The target was an HTH cro/C1-type domain-containing protein from bacteria.

Target sequence: MKDISAMNFGEALQYVRKSNQEYSSRIKLSARTGVDTRTISYIEKGESLPTKKQLNALCDALGNEQLREKGLSEIEYKRTHPDVKICFSDKTSCWKCGETMCSVYGLIDGYPMSPDDFNDEMCQIARDKGVVLEERKSGVTGETHLVNVCPHCGAFIGEFYLHDLWYGETEVIQVDNVSDFIVPEEEE

Starting minibinder sequence: DSSKRLARRLRSYAKIAKFFPRDVREKLEKLIRKGEEIVRKGEIEEKRGEFFSILLKIRRIMFRYIFR

Folding the sequences together gives this model.
Amino acid sequence: MKDISAMNFGEALQYVRKSNQEYSSRIKLSARTGVDTRTISYIEKGESLPTKKQLNALCDALGNEQLREKGLSEIEYKRTHPDVKICFSDKTSCWKCGETMCSVYGLIDGYPMSPDDFNDEMCQIARDKGVVLEERKSGVTGETHLVNVCPHCGAFIGEFYLHDLWYGETEVIQVDNVSDFIVPEEEE
Amino acid sequence: DSSKRLARRLRSYAKIAKFFPRDVREKLEKLIRKGEEIVRKGEIEEKRGEFFSILLKIRRIMFRYIFR
């Protein structure tokens, strides 16, 4: 049996599954563990990590403690290293005056963030790139939020229009200090 | 300051949640109450990751319903 320590988790799971005489098929492993066959396939492709419950069920069926330790390590690493990005554009058209303006939104593990979600470092990065971020009152809730502002006419991009910026970014900036976004470990 | 913005975000979600159907609204209100406890105790800065995680969960529920 190969040493799985050099494999990513998906590769390791697939190798250990295919090497198992009883549970080599995804259908049989799924039936034994209650983990859906599509979920097993996504994990093996590296498209997702298992939950701790799923990991334990898979490793119990496959009888492999190295695989369990590897999965637990990768789950913890992902929890403590969220992927946080600033998506910047210097080619945004202002909805009110039509002038070109800078804008930002963010991504955390692929999920969108508004400037209102930014920590101080992310706000500074955006401002250094020329984005005007100001607090403006929402007409919907009456609450004040940090938003993208057009420097030409003072219009702002409301929270419900932030999706208009998605995929229009001209630069993506990786955020290195993510301590503010680490989710605490759940208790069993 | 960024912790004040997060607290305002939670209040905004509390106002928006009332426009959702009861089953979705109840899930949202449970998360909102958890966040309100952190705010009431003045613990946003100490628990920034936890507080942000609550805001993300609320947003995911809202977006799943709106864009499903």

Every structure described here, and every gain, loss or neutral effect, was computed rather than measured.

Trial 1 changed S to W at position 2 of the binder, in helix 1, where serine had only grazed target F118 and D120. Predicted binding went up sharply. The tryptophan hydrogen-bonded to the backbone of target D117 and F118 and lay against both, as well as N119, D180 and F181. Its large ring probably covered surface that serine could not reach. This variant became the parent sequence.

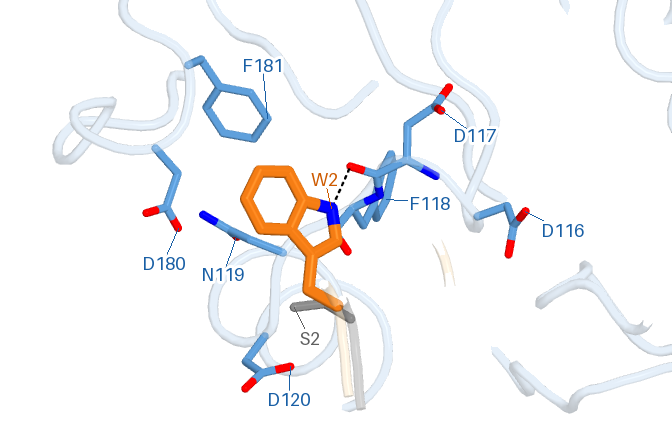
S (gray) to W (orange) at position 2, with target residues including D117, F118 and F181 in blue. Only one of the repeated predictions is pictured each time, with dashes for its possible hydrogen bonds; the text counts only contacts that most of the models share.

Trial 2 changed F to V at position 52, in helix 3, where the ring had rested on target I108, D117 and F181. The predicted binding outlook was negative, and the mutation was dropped. Valine made no lasting contact, presumably being too short for this largely hydrophobic patch.

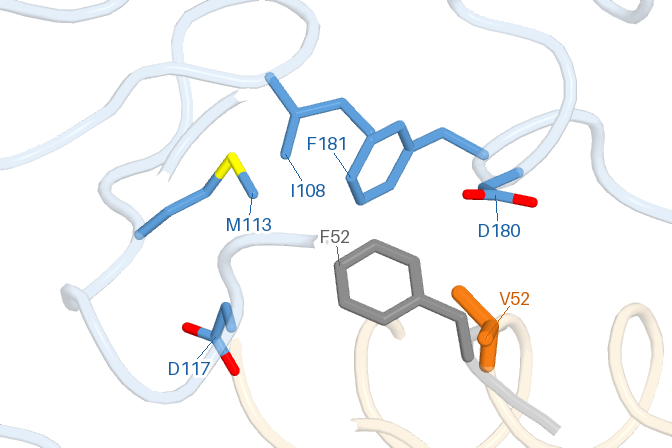
F to V at position 52, with target I108, M113, D117 and F181.

Trial 3 changed R to M at position 48, a helix 3 residue salt-bridged to target D180. With this mutation, the binder was expected to grip about as tightly as the parent sequence, which was retained. Methionine only brushed D180, suggesting that the bridge had contributed little.

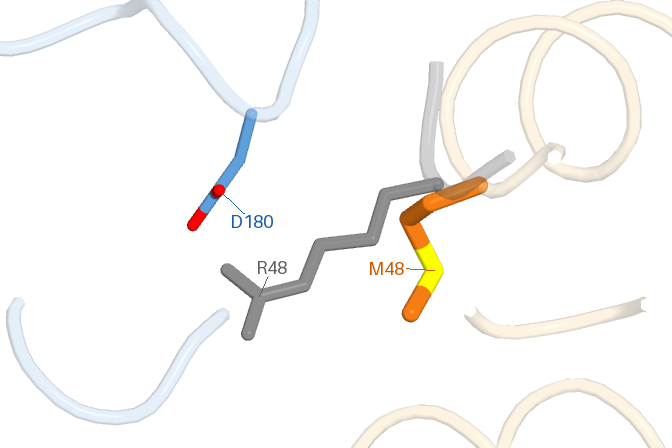
R to M at position 48, beside target D180.

Trial 4 changed G to Y at position 49, in helix 3, where glycine had lightly touched target D180, I182, V183 and P184. The modelled hold was much looser, and the mutation was discarded. The binder could not be placed reliably, so no contacts explained the loss, though the rigid ring may have been hard to accommodate.

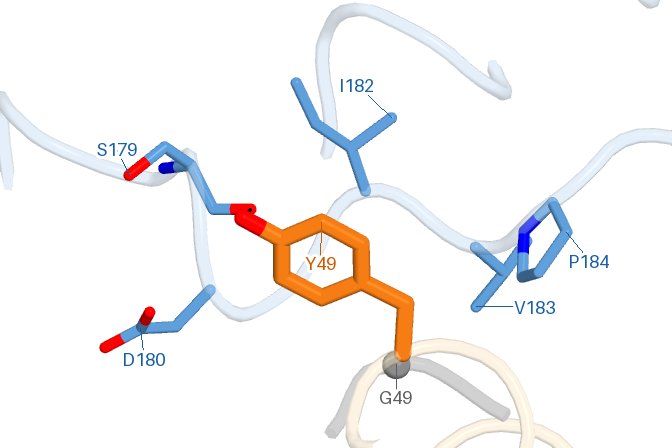
G to Y at position 49, with target D180, I182, V183 and P184.

Trial 5 changed R to N at position 5. This helix 1 arginine had hydrogen-bonded to the backbone of target D116 and F118 and leaned on D116 and L146. Predicted binding fell steeply, so the arginine stayed. Asparagine only skimmed target D116, E135 and L146, and although polar, it apparently lacked the reach for those backbone bonds.

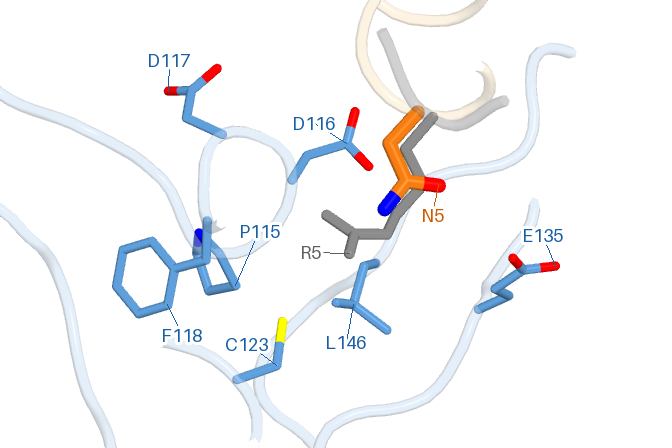
R to N at position 5, with target D116, F118, E135 and L146.

Trial 6 combined K to E at position 15, R to L at position 48 and E to N at position 50. Binder K15, in helix 1, had a salt bridge to target E143 and both packing and a backbone hydrogen bond with T141. Binder R48 had paired with target D180, and binder E50 had rested on target P184. The computed outlook for binding was negative, and the set was dropped. The glutamate kept only the T141 packing, while the other two made glancing contacts. A negative charge near target E143 was a plausible cause, but it was not tested alone.

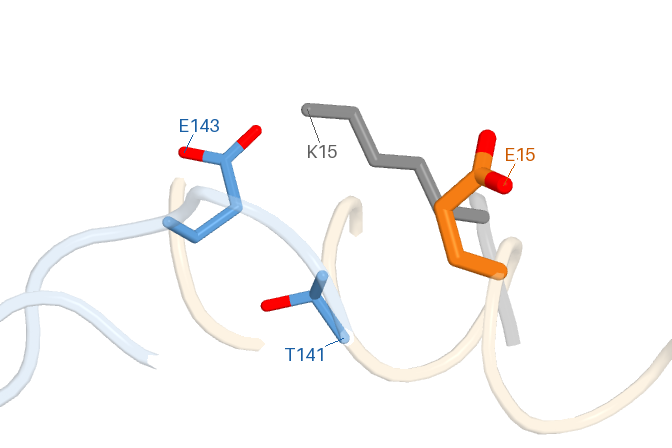
K to E at position 15, with target T141 and E143.

Trial 7 changed R to L at position 59, in helix 3, where arginine had formed a salt bridge with target D117. The resulting binder was predicted to grip far more loosely than the parent sequence and was set aside. Leucine scarcely reached target P112. Binder R9 switched its salt bridge from target D116 to D117, but this seemingly could not replace a positive charge at position 59.

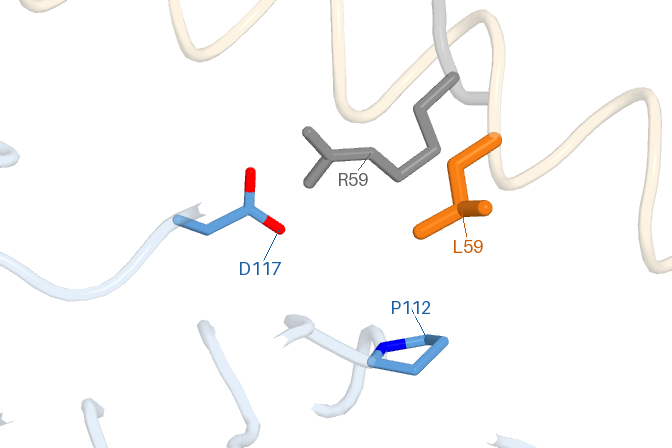
R to L at position 59, with target P112 and D117.

Trial 8 changed R to H at position 11, where the helix 1 arginine had lain against target E143 in a salt bridge. The modelled effect was a looser hold, and the parent sequence stood. Histidine still packed there and hydrogen-bonded to E143, but this mostly neutral side chain was probably a poor substitute for a charged partner.

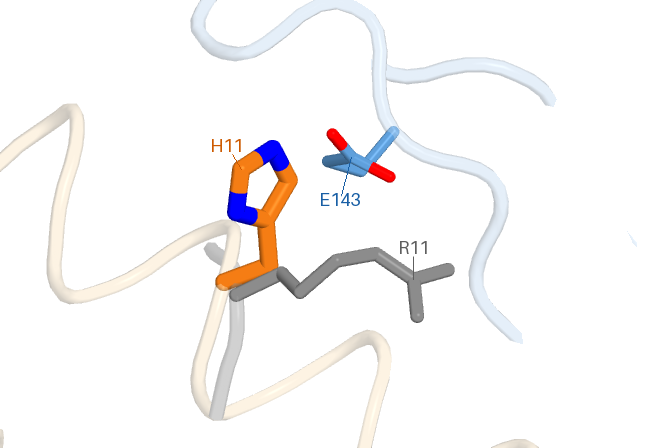
R to H at position 11, beside target E143.

Trial 9 changed L to I at position 6, a helix 1 residue in marginal contact with target D116. Predicted binding went down, and leucine was kept. Isoleucine was just as marginal, so its own contacts did not explain the result. Binder W2 lost its hydrogen bond to the target F118 backbone, perhaps because the beta-branched side chain disturbed the helix.

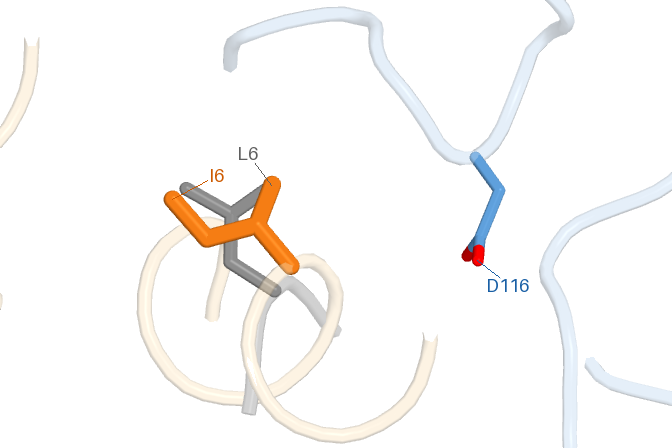
L to I at position 6, near target D116.

Trial 10 changed R to H at position 8, in helix 1. The arginine had formed a salt bridge with target E135, packed against T144 and hydrogen-bonded to its backbone. The predicted binding outlook was unfavorable, and the mutation was not kept. Histidine merely grazed target E143 and T144, probably lacking both the length and the charge to engage E135.

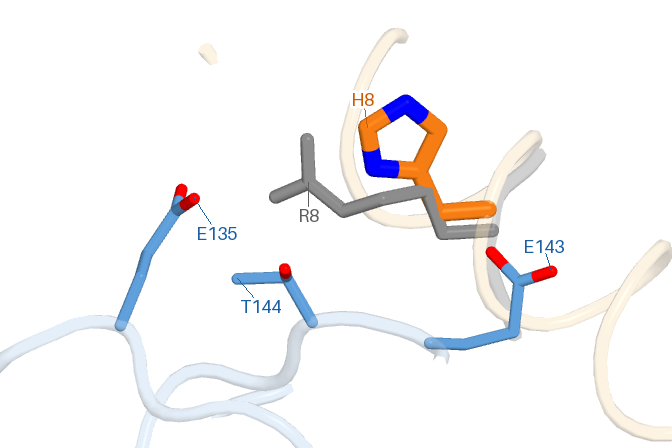
R to H at position 8, with target E135, E143 and T144.

Trial 11 combined R to F at position 5, I to L at position 16 and R to A at position 48. On the target, the first of the old residues had engaged D116, F118 and L146, the second T141, and the third D180. With these mutations, the expected grip was far looser than that of the parent sequence, and none was kept. No dependable bound structure emerged. Trial 5 made the loss of binder R5 the leading suspect, though the effects could not be separated.

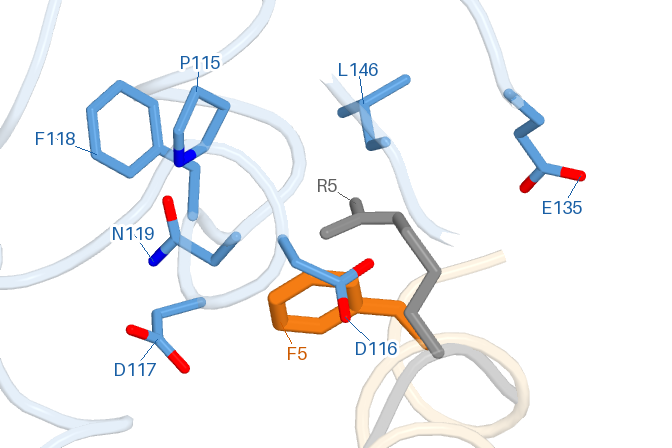
R to F at position 5, laid onto the parent sequence's pose, with target D116, F118 and L146.

Trial 12 changed G to R at position 49, where glycine still sat at the fringe of target D180, I182, V183 and P184. The modelled hold tightened. Arginine hydrogen-bonded to the backbone of target T80, S179 and F181 and packed against T80, D180 and I182. Binder K57 also gained a salt bridge to target E187, and binder R60 a hydrogen bond to the target P184 backbone. Given the tyrosine result, the site seemed to favor a flexible chain rich in hydrogen-bond donors over bulk alone. This variant became the parent sequence.

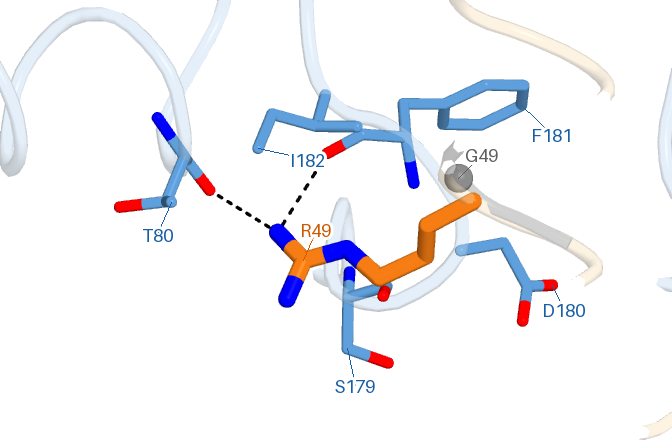
G to R at position 49, with target T80, S179, D180, F181 and I182.

Trial 13 changed S to N at position 53, in helix 3, where serine had sat against target I182. Predicted binding dropped sharply, and the parent sequence was unchanged. Asparagine found no stable contact, binder R49 lost target T80, and binder L56 lost target V183. In these surroundings, the larger side chain may have shifted how helix 3 met the target.

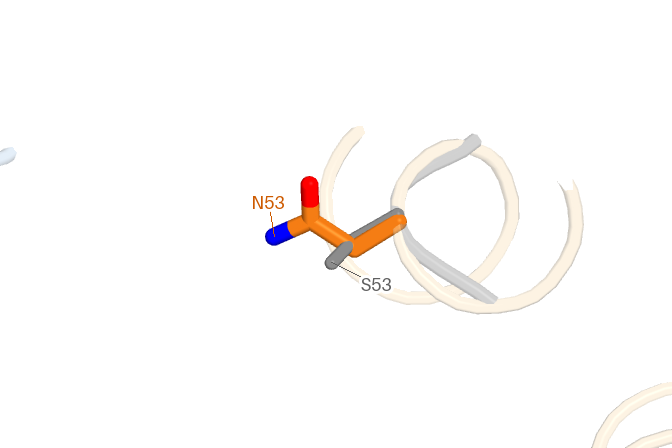
S to N at position 53, with the earlier binder laid onto the new pose and no target residue near enough to draw.

Trial 14 changed W to S at position 2. The tryptophan had been bonded to the backbone of target D117 and F118 and nestled against F118, N119, D180 and F181. The computed binding outlook was strongly negative, so tryptophan stayed. The variant had no reliable placement on the target, which suggested that binder R49 had not made W2 dispensable.

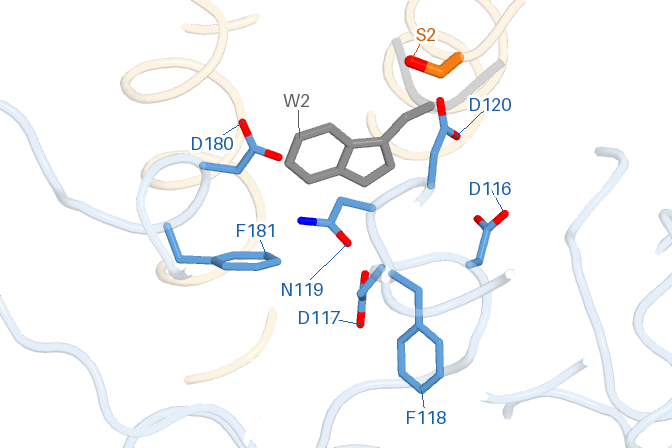
W to S at position 2, with target D117, F118, N119, D180 and F181.

Trial 15 combined S to N at position 53, R to K at position 59 and R to I at position 60, all in helix 3. Binder S53 had touched target I182, binder R59 had paired with target D117, and binder R60 had lain on target Y111 and P184, bonding to the latter's backbone. This binder was predicted to grip more tightly than the parent sequence, and all three mutations were carried forward. Asparagine now packed against target I182 and P184. Lysine kept the D117 salt bridge and added a hydrogen bond to the target P112 backbone, while isoleucine kept the Y111 and P184 packing without the hydrogen bond. No single mutation could be credited, but the contrast with trial 13 implied that asparagine's effect depended on its neighbors.

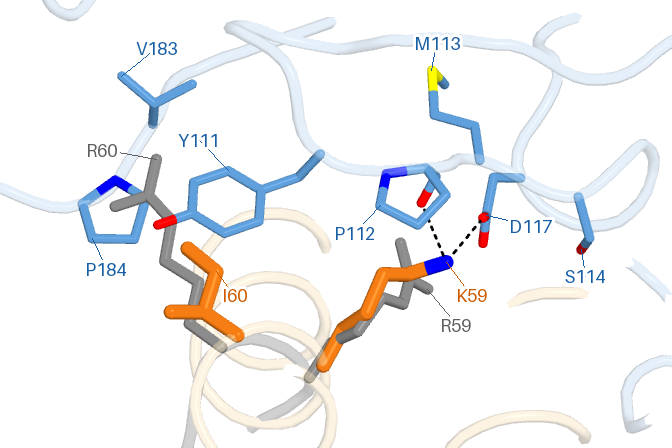
R to I at position 60 and R to K at position 59, with target Y111, P112, D117 and P184.

Trial 16 changed S to V at position 12, in helix 1, where serine had rested on target T141 and E143. The modelled hold was neither clearly tighter nor looser, and the parent sequence was retained. Valine touched the same residues, while binder K15 and I16 lost their packing against target T141, and I16 also lost target F160. The serine hydroxyl appeared to be unnecessary.

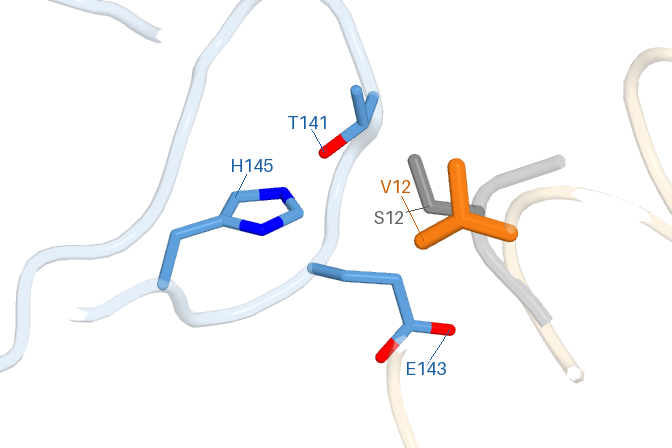
S to V at position 12, with target T141, E143 and H145.

The best design overall came from trial 15. It differed from the start at binder W2, R49, N53, K59 and I60, was predicted to bind far better, and had a confidently modelled interface.

Final sequence: DWSKRLARRLRSYAKIAKFFPRDVREKLEKLIRKGEEIVRKGEIEEKRREFFNILLKIKIIMFRYIFR

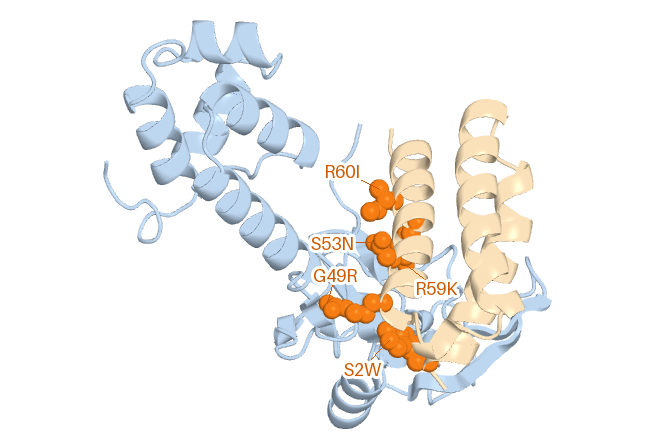
The whole final complex, with the target pale blue, the binder pale orange and the side chains that differ from the start as orange spheres.

On binder helix 1, the predictions favored tryptophan at position 2 and arginine at position 5, both reaching the backbone of the target's D116 to F118 stretch. They also favored long, positive side chains facing the target's acidic residues: arginine at position 8 for E135, and arginine at 11 and, less certainly, lysine at 15 for E143.

On binder helix 3, they favored arginine at position 49 for the target backbone at T80, S179 and F181, phenylalanine at 52 for the hydrophobic patch around target I108 and F181, and a positive charge at 59 for target D117. Isoleucine at 60 and asparagine at 53 were supported only together with lysine at 59. Binder positions 12 and 48 looked more tolerant, accepting valine and methionine respectively.

The predictions argued against shortening the anchoring side chains, removing the positive charge at binder positions 5, 8, 11 or 59, placing tyrosine at 49 or isoleucine at 6, and introducing asparagine at 53 on its own.